# Nanobody design against a bacterial ribosome-associated protein

The target, a ribosome-associated protein from bacteria: MDDVPIRDESIRLGQFLKLANLIDSGADAKGVIADGRVLVNGEVETRRGRQLRGGDVVAFDGRSARVAQSR

The starting nanobody, numbered sequentially along the chain: QVQLVESGGGLVQAGGSLRLSCAASGRTSDILRIGWFRQAPGKERESVAAIISKSGRLHYADSVKGRFTISRDNSKNTVYLQMNSLKPEDTAVYYCAALVWLSRYTYLTEMYWGQGTQVTVSS

Here is the predicted structure of the unmutated complex.
Amino acid sequence: MDDVPIRDESIRLGQFLKLANLIDSGADAKGVIADGRVLVNGEVETRRGRQLRGGDVVAFDGRSARVAQSR
Amino acid sequence: QVQLVESGGGLVQAGGSLRLSCAASGRTSDILRIGWFRQAPGKERESVAAIISKSGRLHYADSVKGRFTISRDNSKNTVYLQMNSLKPEDTAVYYCAALVWLSRYTYLTEMYWGQGTQVTVSS
Repeated sequence: MDDVPIRDESIRLGQFLKLANLIDSGADAKGVIADGRVLVNGEVETRRGRQLRGGDVVAFDGRSARVAQSR
Repeated sequence: QVQLVESGGGLVQAGGSLRLSCAASGRTSDILRIGWFRQAPGKERESVAAIISKSGRLHYADSVKGRFTISRDNSKNTVYLQMNSLKPEDTAVYYCAALVWLSRYTYLTEMYWGQGTQVTVSS
């Protein structure tokens, strides 16, 4: 599991999935999230606007990434 | 290791109703999400409805909202899809599918699929 740094204090789940390469950049993150296939901190998250902060873990399709804050 | 068996498909006239059943067995306590996908000839498989196991939250595709209802009977480990006001475009093979934990420590999950049940809606 890789630590993926973000520039701001938080990031939306849909943006993080793309940033961390958990989905392809052209893929429909909205549909995948709403359909209940993405986990945040071990629980299914259905809102693509879920705000993530340093320490949060996102999992999808057998892969995962942890949000890391710069600094 | 989850097994899913669908039933209840068939031929029905437009405007009619069908109820699909999906019996789950095996390590059902590891199911994170269970629901229904469908695939029409020449089209990609699409999600129809799902239940998030822990919260009980429901999700529906826009094309079926207000017409289809997903429900669960925990005592029988069975998920139902009540399909009302059926249209010819609902014709598809319907698959029960469950997202299951394989390893909580590595966040490893897998989707398990039933064999599918045909739903045909005639005009």

All structures and outcomes here are computed rather than measured, so read every effect on binding as a prediction.

## CDR1 and CDR3 beside the target's D35 to L39

What happens with L to Y at position 32, where the binder's CDR1 leucine rests against the target's L39? The replacement is predicted to be very damaging, and the starting design remains the template, the best design so far on which each round builds. The variant has no reliable placement on the target. A rigid aromatic ring may fit poorly in a space that accommodates an aliphatic chain.

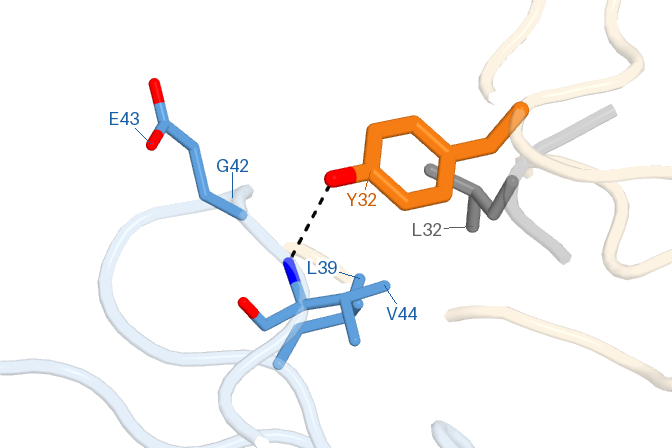
L to Y at binder position 32, with the old side chain in gray, the new one in orange, and the target's L39, G42, E43 and V44 in blue. These views use one predicted model apiece and draw its polar contacts as dashes; the discussion ignores those that don't recur across predictions.

How does R to W at position 33 fare? The binder's R33 forms a salt bridge with the target's D35, hydrogen-bonds to its backbone, and lies against D35 and G36. The variant ranks far lower than the template and is set aside. No dependable complex emerges, probably because tryptophan has neither the charge nor the shape to engage the aspartate as arginine does.

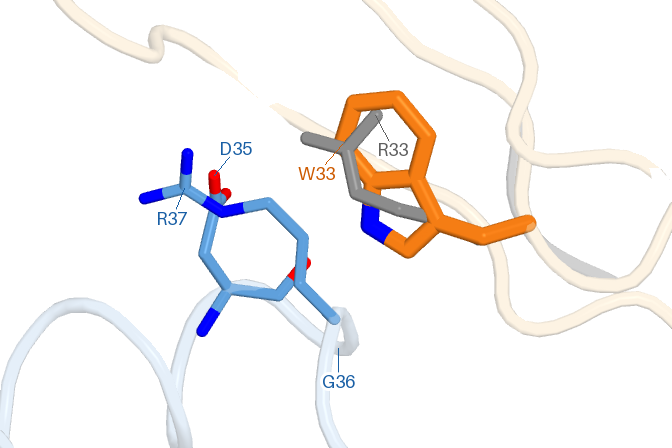
R to W at position 33, overlaid on the earlier design's pose beside the target's D35, G36 and R37.

What follows from pairing L to E at position 99 with Y to W at position 107? In the binder's CDR3, L99 touches the target's R37, while Y107 touches its G42 and V57. The pair is expected to hurt badly, so the template stays. The binding arrangement becomes uncertain, leaving no evidence for the salt bridge that glutamate might in principle make with R37. Either replacement could be responsible.

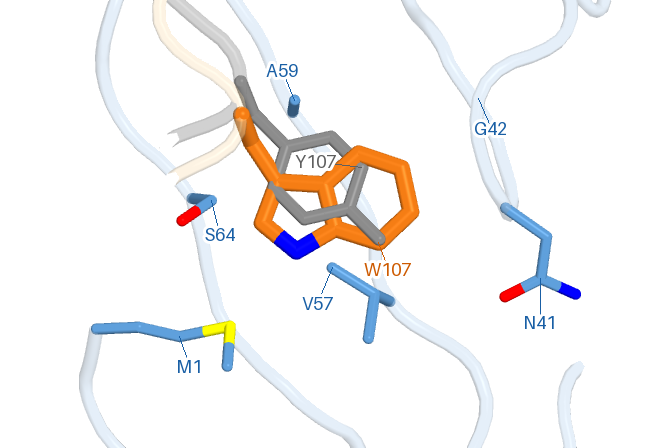
Y to W at position 107, with target residues including N41, G42, V57 and S64.

What does R to N at position 33 do, putting a neutral amide in place of the arginine that pairs with the target's D35? It ranks lower than the template and is not kept. The nanobody cannot be placed with confidence. Asparagine can donate hydrogen bonds, but it is short and cannot form a salt bridge, so polarity alone seems insufficient here.

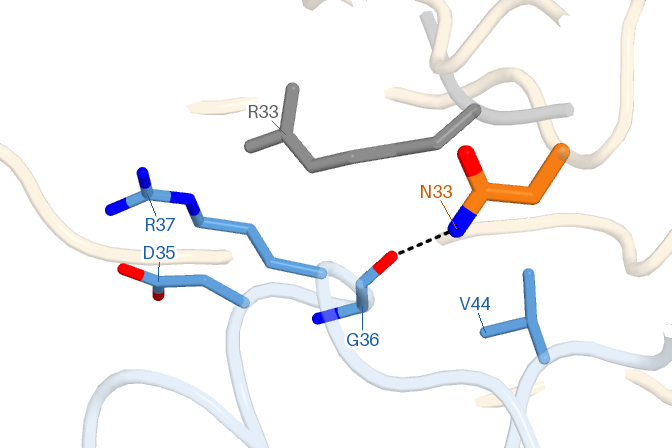
R to N at position 33, near the target's D35, G36, R37 and V44.

## The target's G62 loop and the surface around L39

Does L to I at position 108 matter, given that this CDR3 leucine leans on the target's G62? The replacement is predicted to be tolerated, ranking about level with the template, which keeps L108. The isoleucine makes no consistent target contact, and elsewhere the binder's R33 comes close to the target's similarly charged R37. The contact with G62 apparently contributes little.

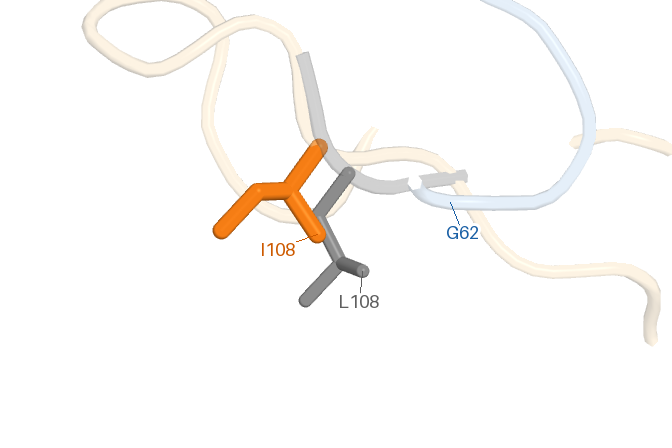
L to I at position 108, shown with the target's G62.

What is the effect of L to D at position 32, which sets an acid where the binder's leucine meets the target's L39? This is expected to hurt greatly, and the template is unchanged. The prediction settles on no clear binding mode. Aspartate offers little nonpolar surface to L39, and its negative charge may also be unwelcome near the target's E43.

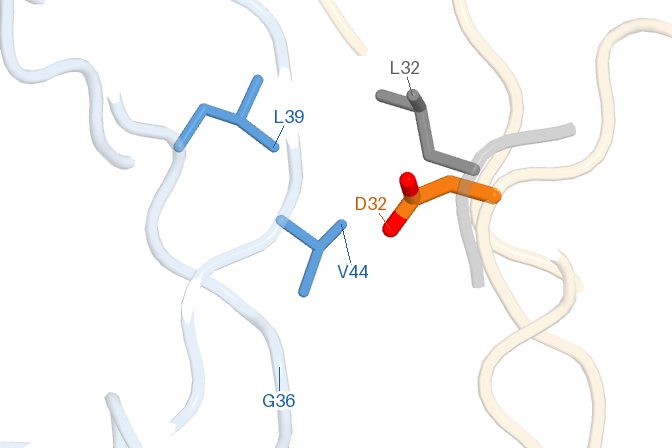
L to D at position 32, beside the target's G36, L39 and V44.

How does the design respond to I to L at position 52 together with Y to Q at position 107? The binder's I52, in CDR2, sits against the target's V44, and its Y107 covers the target's G42 and V57. The combination ranks far below the template and is dropped. Its position on the target is unresolved. Altered branching at 52 or loss of the ring at 107 could disturb the packing, but this round cannot separate them.

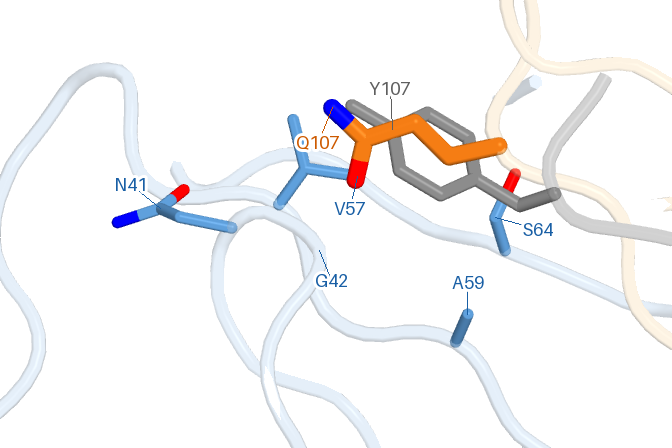
Y to Q at position 107, among the target's N41, G42, V57, A59 and S64.

What about L to A at position 32, leaving a methyl group in place of the side chain that touches the target's L39? The replacement is predicted to be highly damaging and is not adopted. No trustworthy interface is available to inspect. Since alanine is still nonpolar, a reasonable inference is that this position needs enough length to reach L39.

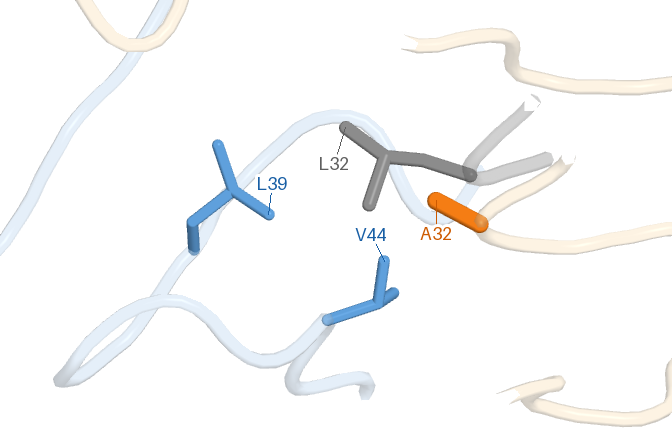
L to A at position 32, with the target's L39 and V44.

Where does Y to S at position 107 rank, keeping a hydroxyl without the ring that lies on the target's G42 and V57? It ranks far lower, so Y107 stays. The model gives no convincing arrangement of the two proteins. This replacement is made alone, and it suggests that the broad surface and reach of tyrosine matter in a way that a hydroxyl on a short side chain cannot reproduce.

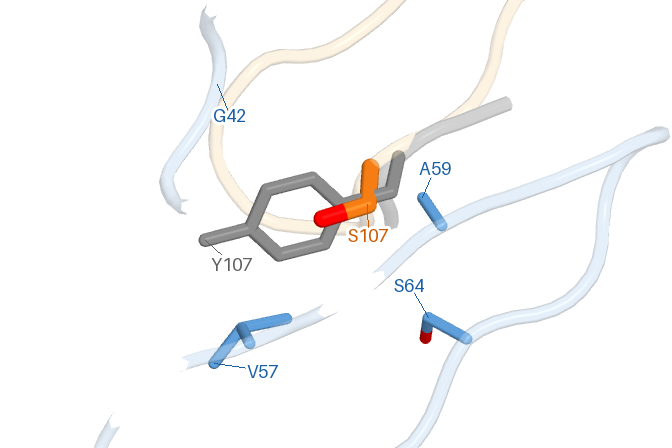
Y to S at position 107, near the target's G42, V57, A59 and S64.

What comes of R to K at position 33, which preserves the positive charge facing the target's D35? Lysine is expected to hurt severely, and the template retains arginine. The variant's binding geometry is uncertain. Charge alone appears inadequate: the flat guanidinium group of arginine donates hydrogen bonds in several directions, which may help it engage both the side chain and the backbone of D35.

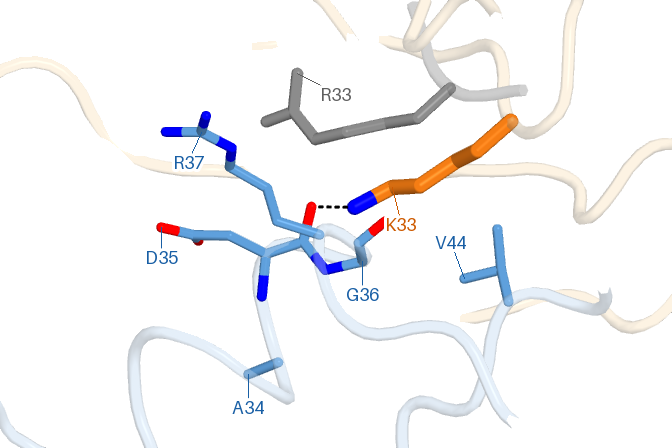
R to K at position 33, with the target's A34, D35, G36, R37 and V44.

## The middle of CDR3

How does W to L at position 101 turn out, where the binder's tryptophan presses against the target's L39 and G42? The replacement is predicted to be strongly advantageous, and this variant becomes the template. L101 only grazes the same target residues, while the binder's R33 now lies near the target's positively charged R37. These contacts do not explain the gain. One possibility is that the bulky indole crowds the interface and leucine lets the surrounding residues settle.

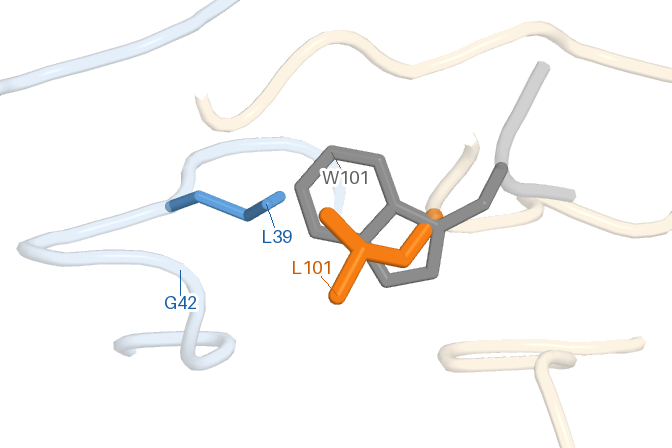
W to L at position 101, beside the target's L39 and G42.

Does anything change with S to D at position 103, a CDR3 site with no lasting target contact? The variant ranks about the same as the template, which keeps its serine. Aspartate finds no steady partner either. The added charge is probably tolerated because it lies away from the target.

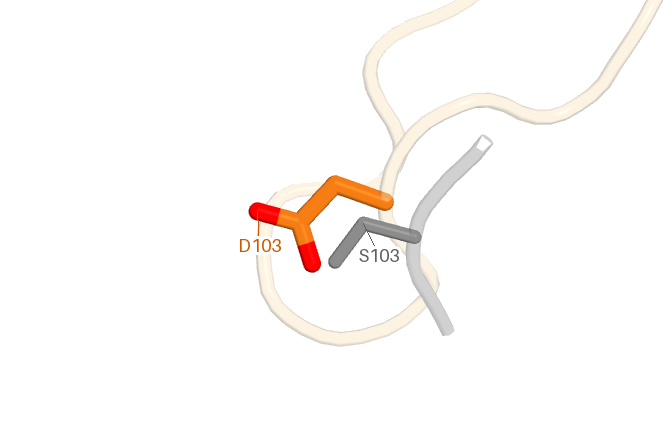
S to D at position 103, with no target residue close enough to be drawn.

## CDR2 and CDR1 along the target's E43 to T46

What results from S to V at position 53 combined with R to Q at position 57? The binder's S53 has no regular contact with the target, while its R57 rests on the target's T46. The pair is expected to help, and both replacements enter the template. Q57 keeps the packing against T46 and adds a hydrogen bond to it, whereas V53 still has no steady partner. An amide suits the threonine hydroxyl and offers a plausible reason, although neither replacement is tested alone.

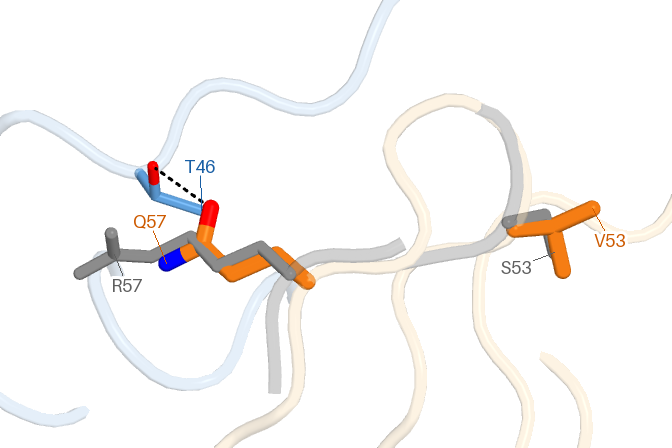
R to Q at position 57 and S to V at position 53, shown with the target's T46.

How does K to R at position 54 compare, given the salt bridge between this binder lysine and the target's E43? Arginine is predicted to be tolerated, with no clear gain or loss, and K54 remains in the template. R54 makes the same salt bridge. Either positive group seems able to serve here, in contrast to binder position 33.

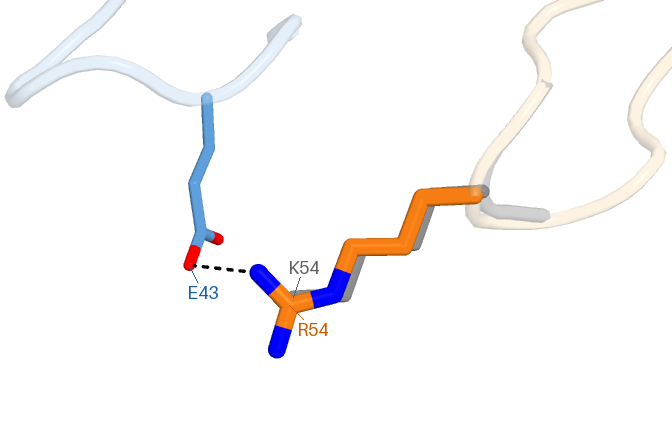
K to R at position 54, next to the target's E43.

What happens when L to S at position 32 accompanies R to Y at position 33? In the template, L32 touches the target's L39, while R33 bonds with the target's D35 and lies against its G36 and R37. Together the replacements are predicted to be very damaging, and neither is carried forward. The complex is too uncertain to read contacts from. Losing the nonpolar reach, the salt bridge or both could account for this.

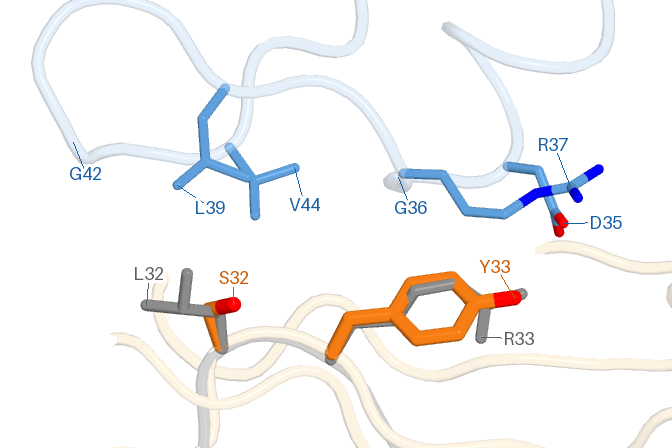
L to S at position 32 and R to Y at position 33, overlaid on the earlier design's pose near target residues including D35, G36, R37 and L39.

What does I to D at position 52 bring, at a site where the binder's isoleucine now fits against the target's G36 and V44? The variant ranks far lower, and I52 is retained. No well-defined placement is found. Glycine and valine offer nothing to balance a charge, so burying a carboxylate against them would probably cost its hydration as well as the original packing.

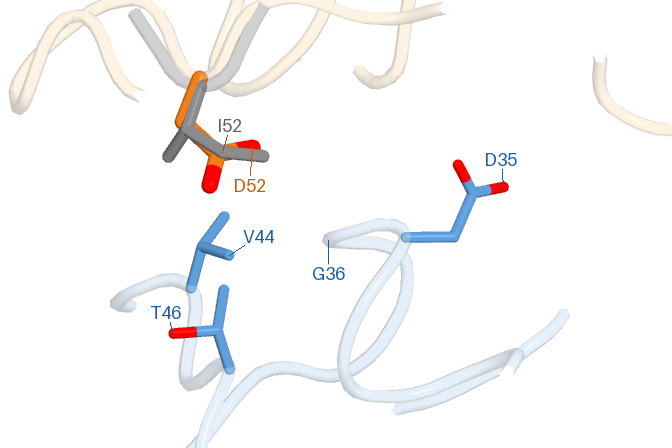
I to D at position 52, superimposed on the earlier design's pose with the target's D35, G36, V44 and T46.

How does L to R at position 32 fare, putting a long, positive side chain where leucine contacts the target's L39? It ranks higher and becomes the template. R32 still lies against L39, and it also hydrogen-bonds to the backbone of the target's G42 and meets E43 through packing and a salt bridge. The binder's K54 gives up its own salt bridge and simply touches E43. The binder's L99 gains contact with the target's L39, and its L101 settles against G42. Arginine probably suits the site because its flexible hydrocarbon stem stands in for leucine while its tip reaches polar partners, a combination that tyrosine, aspartate, alanine and serine lack.

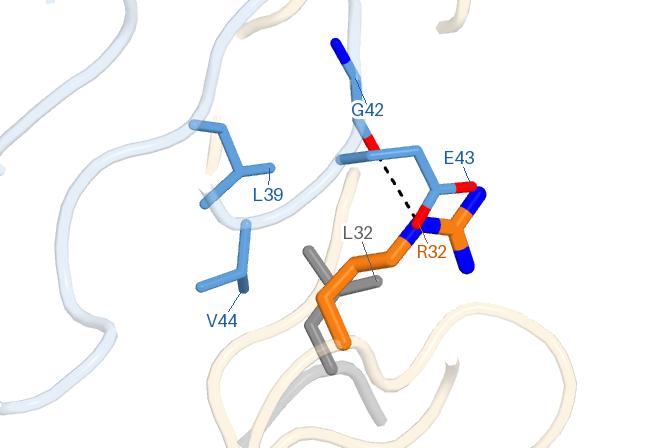
L to R at position 32, with the target's L39, G42, E43 and V44.

## CDR3 over the target's R37, L39 and G42

What is the outcome of L to D at position 99, where the binder's leucine lies against the target's R37 and L39? The replacement is expected to hurt substantially, and L99 stays. D99 makes no stable target contact, despite the opposite charge on R37. The binder's R32 loses its packing on L39, and its R33 loses both the salt bridge to the target's D35 and contact with R37. There are gains, as the binder's H59 hydrogen-bonds to the backbone of the target's A34 and its L108 touches the target's G62 and S64, but they evidently do not compensate. A nonpolar residue at 99 seems to support the neighboring CDR1 contacts.

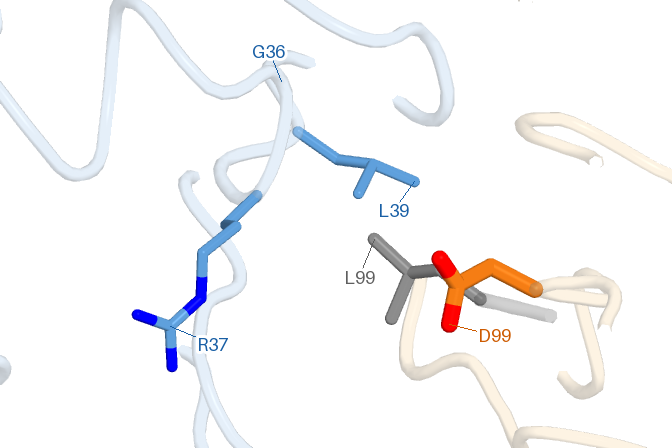
L to D at position 99, near the target's G36, R37 and L39.

What follows from L to P at position 101, where the binder's leucine touches the target's G42? Proline is predicted to be severely damaging, so the template keeps L101. The nanobody no longer has a reliable position on the target. Proline restricts the backbone and removes its amide hydrogen, which may distort CDR3. The earlier result with leucine therefore does not mean that any side chain smaller than tryptophan will do.

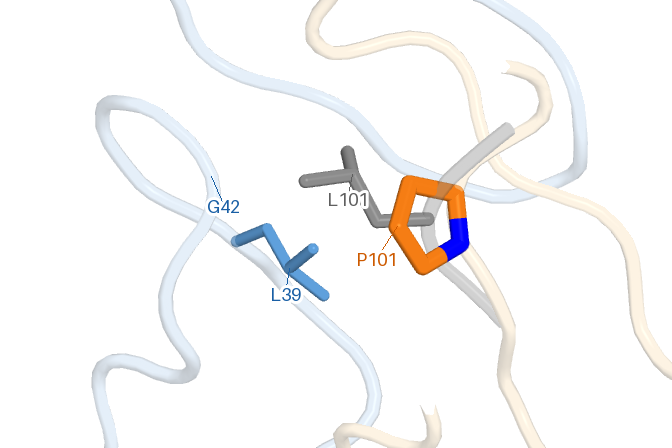
L to P at position 101, overlaid on the earlier design's pose beside the target's L39 and G42.

## The whole interface

The best design overall carries L to R at position 32, S to V at position 53, R to Q at position 57 and W to L at position 101. It ranks far higher than the starting nanobody, and its interface is predicted with confidence.

Its sequence is: QVQLVESGGGLVQAGGSLRLSCAASGRTSDIRRIGWFRQAPGKERESVAAIIVKSGQLHYADSVKGRFTISRDNSKNTVYLQMNSLKPEDTAVYYCAALVLLSRYTYLTEMYWGQGTQVTVSS

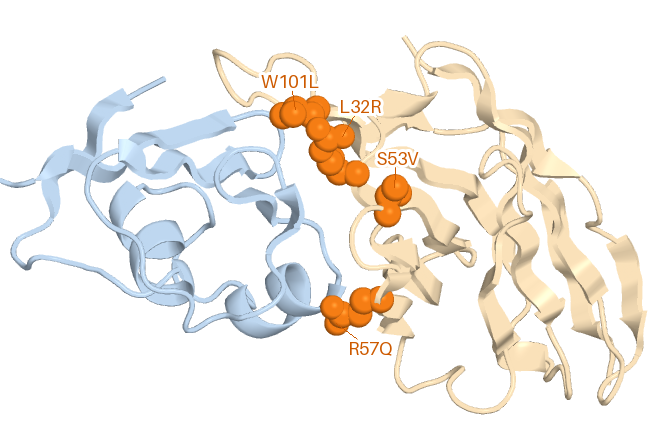
The whole final complex, with the target in pale blue, the binder in pale orange and the side chains that differ from the start as orange spheres.

Against this target, the predictions favor arginine at both binder positions 32 and 33. R32 combines nonpolar contact with the target's L39 and polar bonds to its G42 and E43. R33 holds the target's D35 by side chain and backbone, and every alternative tried there ranks lower, even lysine. The binder's S47 and H59 also hydrogen-bond to D35 in the final model, though neither is varied.

Around these residues, the predictions favor uncharged packing surfaces: isoleucine at binder position 52 against the target's G36, V44 and T46, leucine at 99 against its R37 and L39, and tyrosine at 107 against its N41, G42 and V57. Binder position 101 does best with leucine among the residues tried. Glutamine at 57 offers a hydrogen bond to the target's T46, with a predicted benefit seen only alongside valine at 53. There appears to be more freedom at binder positions 54, 103 and 108.

The predictions argue against acids at binder positions 32, 52 and 99, short or aromatic side chains at 32, giving up arginine at 33, trimming away the ring at 107, and tryptophan or proline at 101. They favor a new charge where the side chain can reach an opposite charge while preserving the packing already there.